# Tuning a minibinder against an archaeal UspA protein

The target, an archaeal nucleotide-binding protein of the UspA family: MYDKILLPTDGTKKTDKAIKEGIKLAKNSGAEIHAVFVVNTTAFESIPETGMWTQTKDILKREGDEALEEIEEKCDENKIDCETSIRYGRPHEEIIEYATENEIDLIVMGTSSKKGMDRFLLGSVAEKVLRSSETPVMIVRSSWEK

The starting minibinder, 71 residues long: MEMIITLDGNTLTLRYDKERNEIVVRLETKDGIEIERIPVTEKGRNVVKVVRLKPGVPVYFNPVKLAKRLN

Computed backbone of the complex, before any changes:
Amino acid sequence: MYDKILLPTDGTKKTDKAIKEGIKLAKNSGAEIHAVFVVNTTAFESIPETGMWTQTKDILKREGDEALEEIEEKCDENKIDCETSIRYGRPHEEIIEYATENEIDLIVMGTSSKKGMDRFLLGSVAEKVLRSSETPVMIVRSSWEK
Amino acid sequence: MEMIITLDGNTLTLRYDKERNEIVVRLETKDGIEIERIPVTEKGRNVVKVVRLKPGVPVYFNPVKLAKRLN
Repeated sequence: MYDKILLPTDGTKKTDKAIKEGIKLAKNSGAEIHAVFVVNTTAFESIPETGMWTQTKDILKREGDEALEEIEEKCDENKIDCETSIRYGRPHEEIIEYATENEIDLIVMGTSSKKGMDRFLLGSVAEKVLRSSETPVMIVRSSWEK
Repeated sequence: MEMIITLDGNTLTLRYDKERNEIVVRLETKDGIEIERIPVTEKGRNVVKVVRLKPGVPVYFNPVKLAKRLN
């Protein structure tokens, strides 16, 4: 039986629908929510550690804290147990590792399609997660709503 | 053991049939029940299958890995 749902968020509108659907699932099942924001450090691998690097990382962490707080509020409103975490690294690797470490039963991720695209494009993070994850992955496509 | 996902009146059930070595996928909607059986094969240990819980909500899983979790 599943009781732990992982909701990766990047703090953008493209993850909002997946978060909404994941919270619906938790309400229906009694599962707890785990929400993760990954500070992508890949872009900083070639930058010397300086004050600017630290400052940028702090800004991204603050954005992650805000995104996770919004999820916590929605969970509280729905009386759902919620755990949140900021992780650092490559997003798909950290998501998969979190799911293994915490025995996550279902990962719920959003995708986005840019306006004007009629293709079903998974984001690179979601595609990498679903190919490598031992945990089932539910995708919520934002282009489904008008 | 089963995995049961319910969303917006649709229910997706995933279970492992040990005797047939298959993942049994059952989708209940207002329009009825659909059942699919997916063989668990070593040749497919890296293959990802997709089933749709409802329009716009696919669920991806690896049958070999899922069978181990549900066994």

The site centres on the target strand V137 to V140, which pairs with the binder's strand 6. Alongside, binder strand 1 covers a hydrophobic patch that includes target Y2, L25 and L106, while the binder's helix reaches target D105 and E134.

Every structure and binding outcome here comes from prediction, with nothing measured. Each mutant is built on, and compared with, the best design so far, called the incumbent.

## Strands 1 and 6 and the nearby loops

With L7K+P55L, is binding to the target tightened or loosened?

Result: Greatly loosened, by the look of the prediction. Binder L7 rests against target K24 and L25, and P55, in a loop, against target W144. The mutant cannot be placed reliably. A charge on the hydrophobic patch is a plausible cause, but replacing proline may also unsettle the loop.

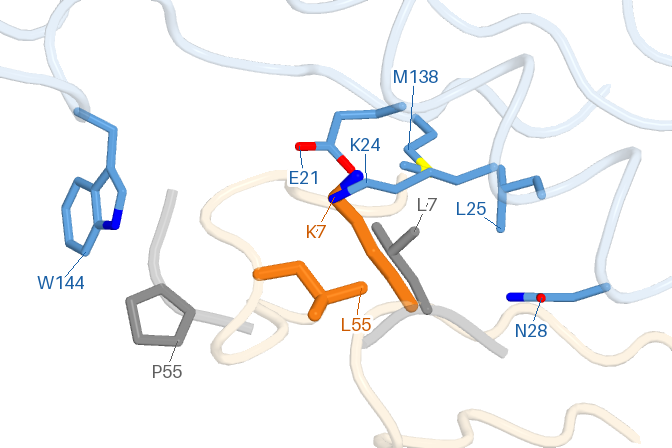
L7K+P55L laid onto the earlier pose, with old side chains gray, new ones orange, and target residues including K24, L25 and W144 blue. Throughout, dashed lines are the polar contacts of just the one model drawn; the text counts only contacts that most of the models share.

Quick check on I5L+D8E: gain, loss, or wash?

Result: A large predicted loss. Binder I5 sits among target Y2, L25 and L106, while D8 forms a salt bridge with target K24, close to the like-charged E21. Both substitutions conserve chemistry, yet no convincing complex emerges, suggesting that branching or reach matters here.

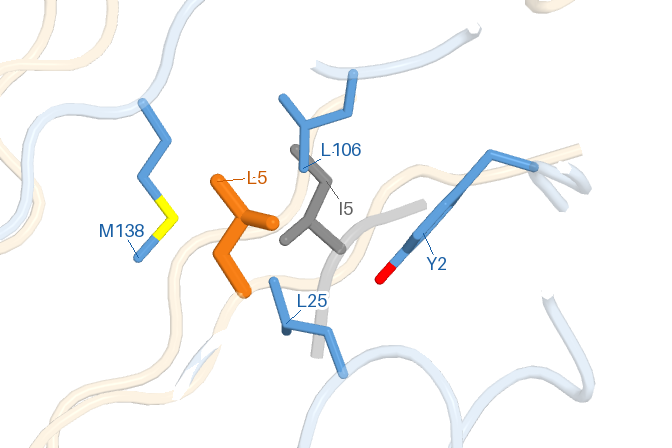
I5L beside target Y2, L25, L106 and M138.

Is binding preserved in the Y60F+F61H mutant?

Result: No, predicted binding is sharply reduced. On strand 6, Y60 lies against target L130 and I139, and F61 against target P136. The mutant removes a hydroxyl from one ring and makes the other more polar, but its placement is too uncertain to show which matters.

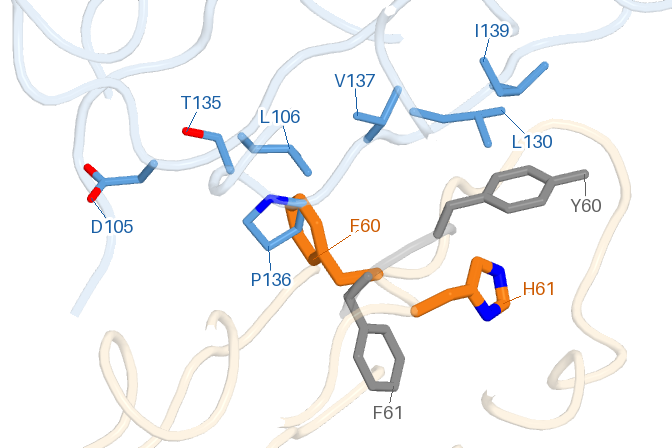
Y60F+F61H laid onto the earlier pose, near target L130, P136, V137 and I139.

Following E2A+V47Q, how does the binder compare with the incumbent?

Result: It is predicted to bind better. Binder E2 only grazes target M1, whereas A2 makes a backbone hydrogen bond with it. Loop position 47 has no lasting contact either way, and binder T6 loses its hydrogen bond to target N28. Alanine may let the terminus settle closer, though Q47 could help indirectly. Both substitutions carry forward.

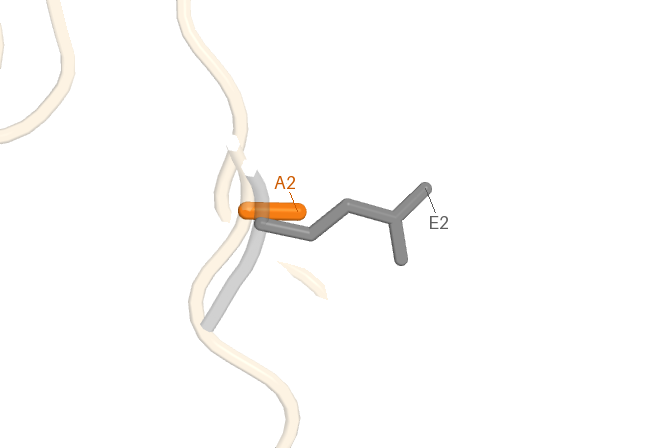
E2A, with no target residue near enough to draw.

With M3L+F61I, is binding tightened or loosened?

Result: Loosened, according to the prediction. Binder M3 spans target Y2, L106 and P136, and the shorter leucine gives up L106. I61 still meets target P136. Binder R69 gains a hydrogen bond to target T135, while G56 loses its bond to target R141. Methionine's reach may be useful, although the ring at 61 disappears too.

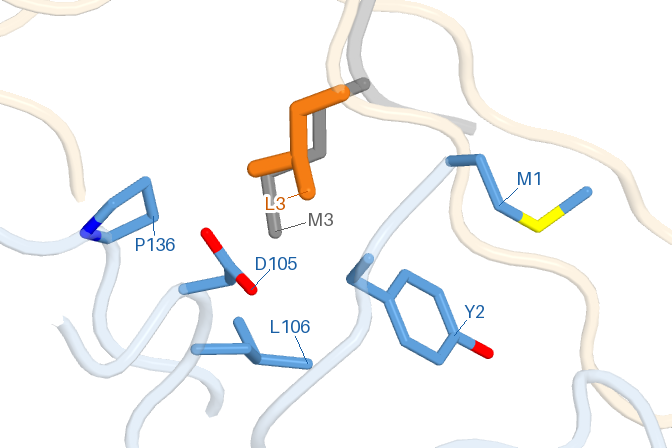
M3L near target Y2, L106 and P136.

## Strands 5 and 6 and the turn between them

Quick check on T41P+Y60F: gain, loss, or wash?

Result: A heavy loss in the model. Loop position 41 has no steady contact before or after. F60 keeps tyrosine's packing against target L130 and I139 and its backbone bond to target V137. Elsewhere, binder V48 leaves target L130 and G56 loses its bond to target R141. Contacts at the substituted positions do not explain the drop.

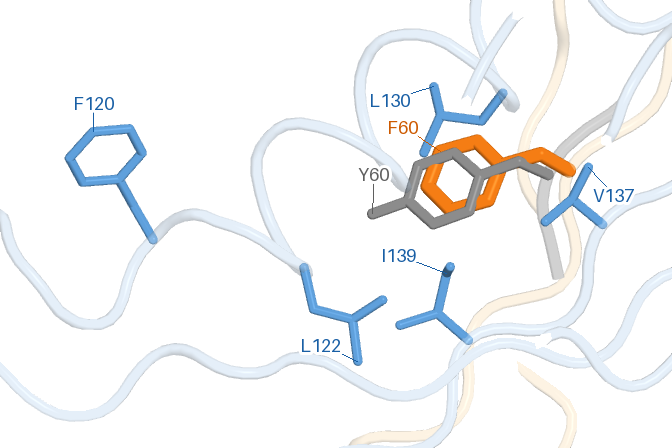
Y60F among target F120, L122, L130, V137 and I139.

Is binding preserved in G56F+L66W?

Result: No, it is expected to fall steeply. The backbone of binder G56 bonds to that of target R141, whereas F56 merely brushes target I139 and R141. Helix position 66 meets target P136 with either side chain. Glycine allows backbone angles that other residues resist, so the turn is the likelier source of trouble.

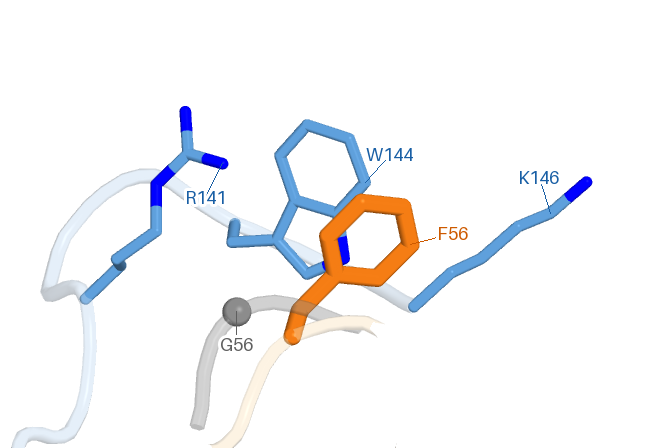
G56F near target R141, W144 and K146.

Following R52H+L53K, how does the binder compare with the incumbent?

Result: It is predicted to bind far worse. On strand 5, R52 sits near the like-charged target R141, and L53 lightly touches target M138. Neither replacement holds a contact. Binder I5 gains target L25, but M3 loses target L106 and L7 loses target K24 and L25. Disturbed packing apparently outweighs any relief from repulsion.

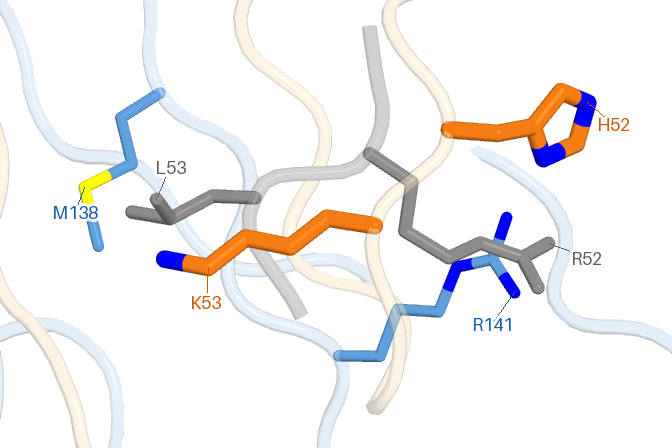
R52H+L53K beside target M138 and R141.

## The amino-terminal segment and the helix

With A2L+M3R, is binding tightened or loosened?

Result: Much loosened, as modelled. Position 2 trades its backbone bond with target M1 for packing against target D105 and P136. R3 retains none of methionine's contacts, and binder G56 loses its bond to target R141. Arginine probably suits the hydrophobic surface under position 3 poorly.

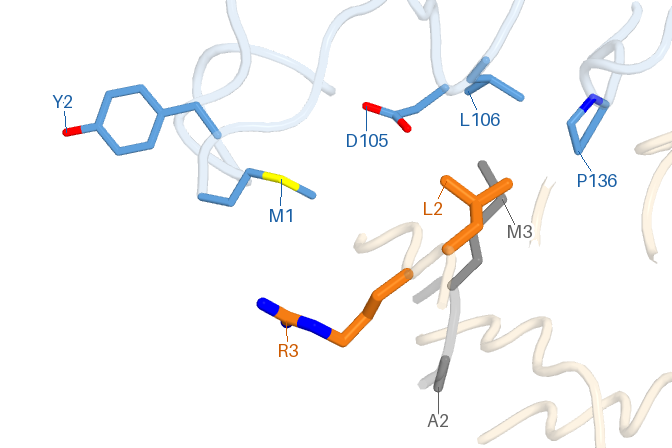
A2L+M3R near target M1, Y2, D105, L106 and P136.

Quick check on D8Q+R69Y: gain, loss, or wash?

Result: A large computed loss. Binder D8 pairs with target K24, while R69 pairs with target D105 and bonds to the backbone of target I104. Neutral replacements cannot form these salt bridges, and the mutant finds no dependable binding arrangement. Either charge pair may help to position the binder.

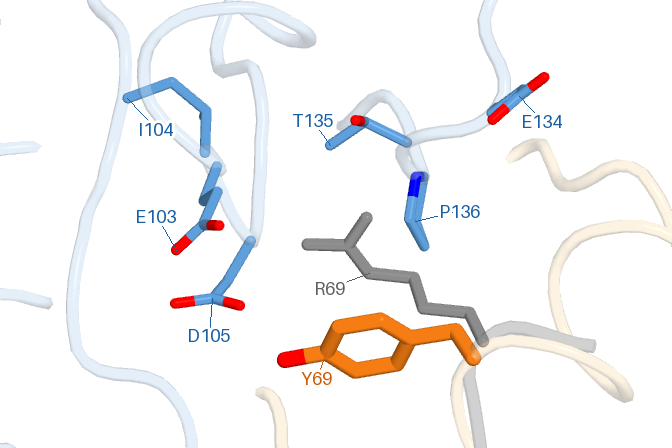
R69Y laid onto the earlier pose, near target I104, D105 and T135.

Is binding preserved in L7E+K65H?

Result: No, it is predicted to be greatly reduced. Binder L7 covers target K24 and L25, while K65 lies against target E134 and bonds to the backbone of target S132. The mutant's contacts cannot be trusted. Both charges at position 7 now accompany losses, which suggests a need for hydrophobicity, though neither is tested alone.

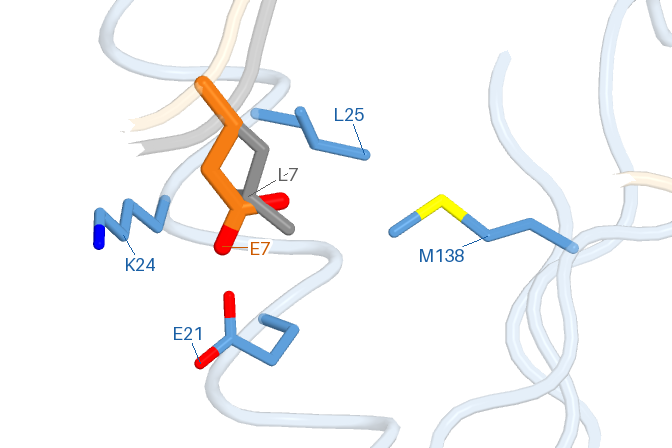
L7E beside target E21, K24, L25 and M138.

## The strand pairing and its flanks

Following K54H+P58E, how does the binder compare with the incumbent?

Result: It is predicted to bind far better. E58 keeps proline's backbone bond to target I139 and adds a salt bridge with target R141. Position 54 exchanges a salt bridge with target E21 for packing against target W144. Binder P55 also gains W144 and V57 gains target V140, while V48 loosens from target L130. Proline often fits strands poorly, so its removal may improve the pairing. Both substitutions carry forward.

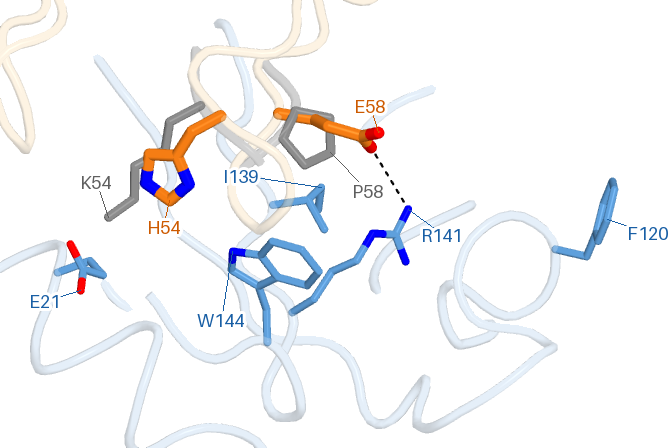
K54H+P58E with target E21, I139, R141 and W144.

With A2W+E58W, is binding tightened or loosened?

Result: Seemingly neither, in the prediction. Both positions keep their backbone bonds, to target M1 and I139 respectively. W58 lies against target R141 in place of the salt bridge, and binder P55 loses target W144. Aromatic rings often pack well against arginine, which may compensate for the missing charge.

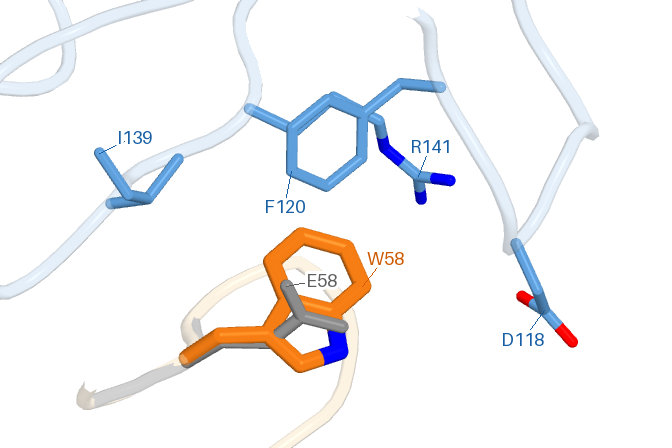
E58W near target D118, F120, I139 and R141.

Quick check on I5K+L66I: gain, loss, or wash?

Result: A large predicted loss. In the incumbent, I5 packs against target L106 and M138, whereas K5 only skims target L25 and N28. Binder A2 loses its bond to target M1, and M3 loses target Y2 and P136. Binder I66 does meet P136 more fully than leucine, and I4 gains target L106. Lysine probably resists burial and disturbs strand 1.

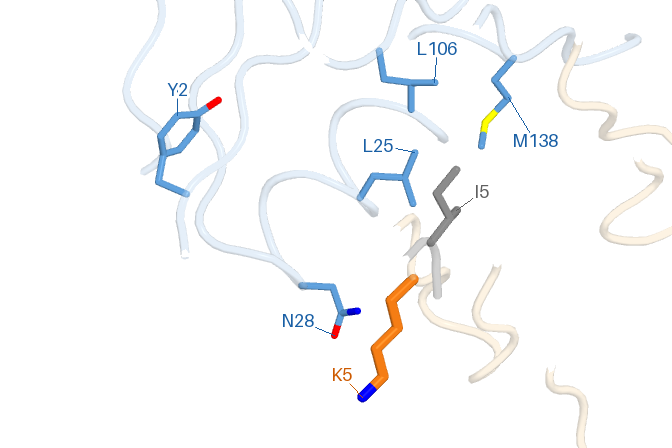
I5K among target L25, N28, L106 and M138.

Is binding preserved in Y60F+F61L?

Result: No, modelled binding is reduced. F60 retains tyrosine's contacts, while L61 loses phenylalanine's light touch on target P136. Every mutant containing Y60F fares worse, hinting that the hydroxyl matters, but no contact explains why and another substitution is always present.

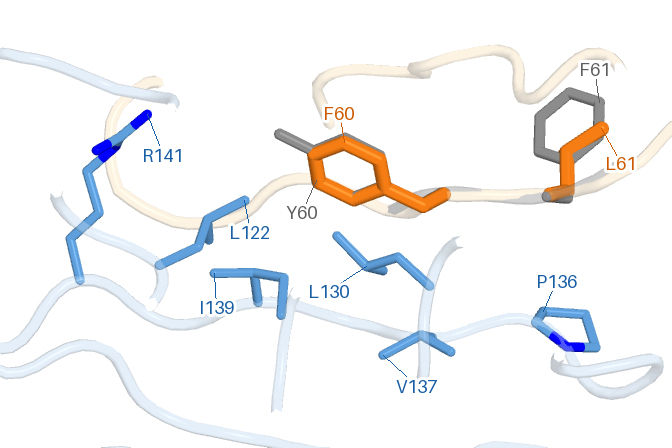
Y60F+F61L near target L130, P136, V137 and I139.

Following I4T+E58Y, how does the binder compare with the incumbent?

Result: It is predicted to bind comparably. Position 4 only grazes target M1 and Y2 with either residue. Y58 keeps the backbone bond to target I139 and leans against target R141, again suggesting that an aromatic ring can stand in for the salt bridge.

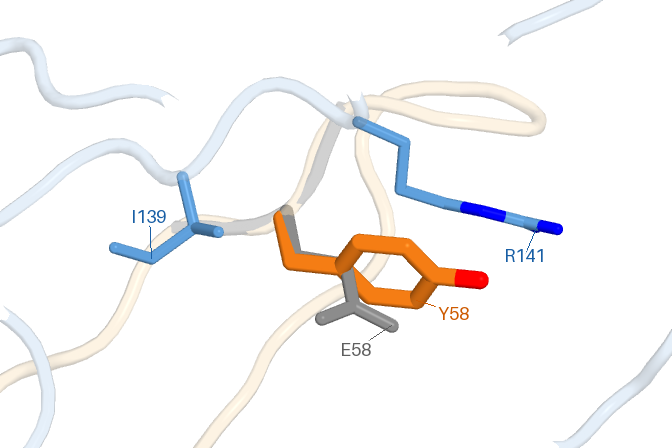
E58Y beside target I139 and R141.

## The rim of the interface

With V48I+H54K, is binding tightened or loosened?

Result: Tightened, by the look of the model. Loop residue I48, like valine, only brushes target L130 and R131. Restored K54 regains its salt bridge with target E21 despite the nearby target K24, and binder positions 54 and 55 both leave target W144. The charge pair may explain the gain, though I48 could contribute. H54 appears dispensable, which points toward P58E as the source of the earlier improvement. Both new substitutions carry forward.

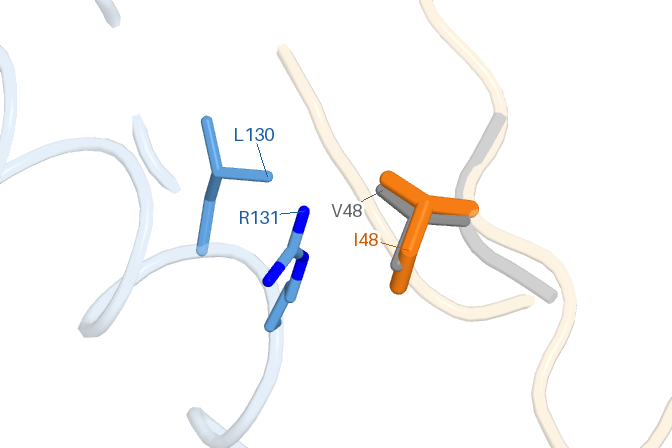
V48I near target L130 and R131.

Quick check on M1V+G56W: gain, loss, or wash?

Result: A large predicted loss. The binder shifts on the target. Its M1 has no stable contact, whereas V1 meets target S133, E134 and T135. W56 loses glycine's bond to target R141, binder L7 and K54 leave target E21, and V57 leaves target V140. As with G56F, a bulky residue seems to fit the turn badly.

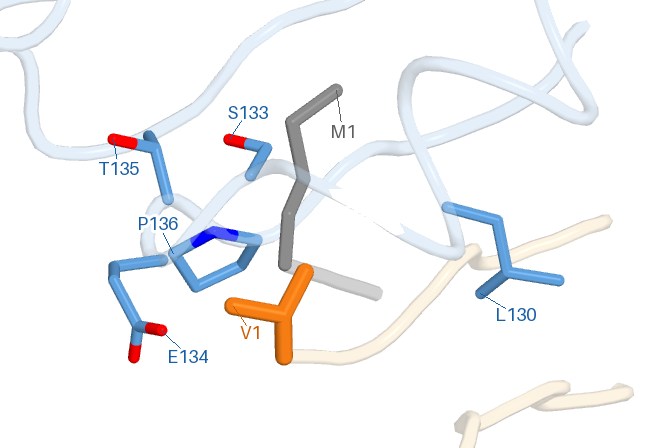
M1V, with the old binder laid onto the new pose, near target S133, E134 and T135.

## The whole interface

The best design carries E2A+V47Q+V48I+P58E. Its interface is confidently modelled, and it is predicted to bind far better than the start.

Its sequence: MAMIITLDGNTLTLRYDKERNEIVVRLETKDGIEIERIPVTEKGRNQIKVVRLKPGVEVYFNPVKLAKRLN

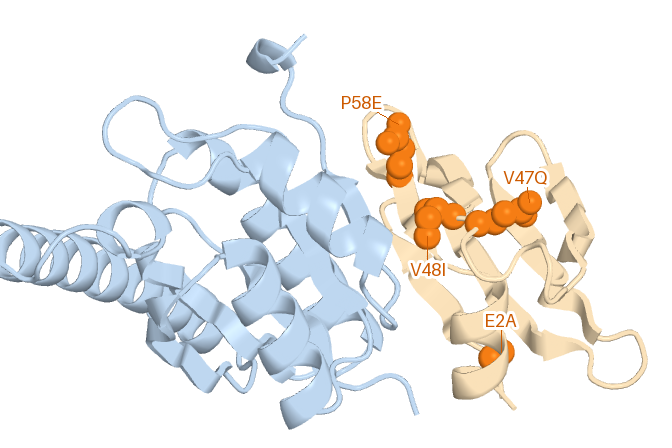
The final complex, with the target pale blue, the binder pale orange and side chains that differ from the start as orange spheres.

The predictions favor backbone pairing from binder positions 56, 58 and 60 to target R141, I139 and V137. Because substitutions come in pairs, individual side-chain preferences are inferences: glycine at 56, glutamate or an aromatic residue at 58, tyrosine at 60 and phenylalanine at 61. Binder V57 and V59 cover target M138, though neither is varied.

On strand 1, the predictions favor hydrophobic M3, I5 and L7 over target Y2, L106 and L25. Around the rim, they favor complementary charges, with binder D8, K54 and R69 facing target K24, E21 and D105 respectively. Binder positions 2 and 4 appear more tolerant.

The changes to avoid, on these predictions, are charges at binder positions 3, 5 or 7, bulk at 56, and removing the D8 and R69 salt bridges together. Even conservative swaps at 3, 5, 60 and 61 deserve caution, since this surface seems to select for shape as well as hydrophobicity.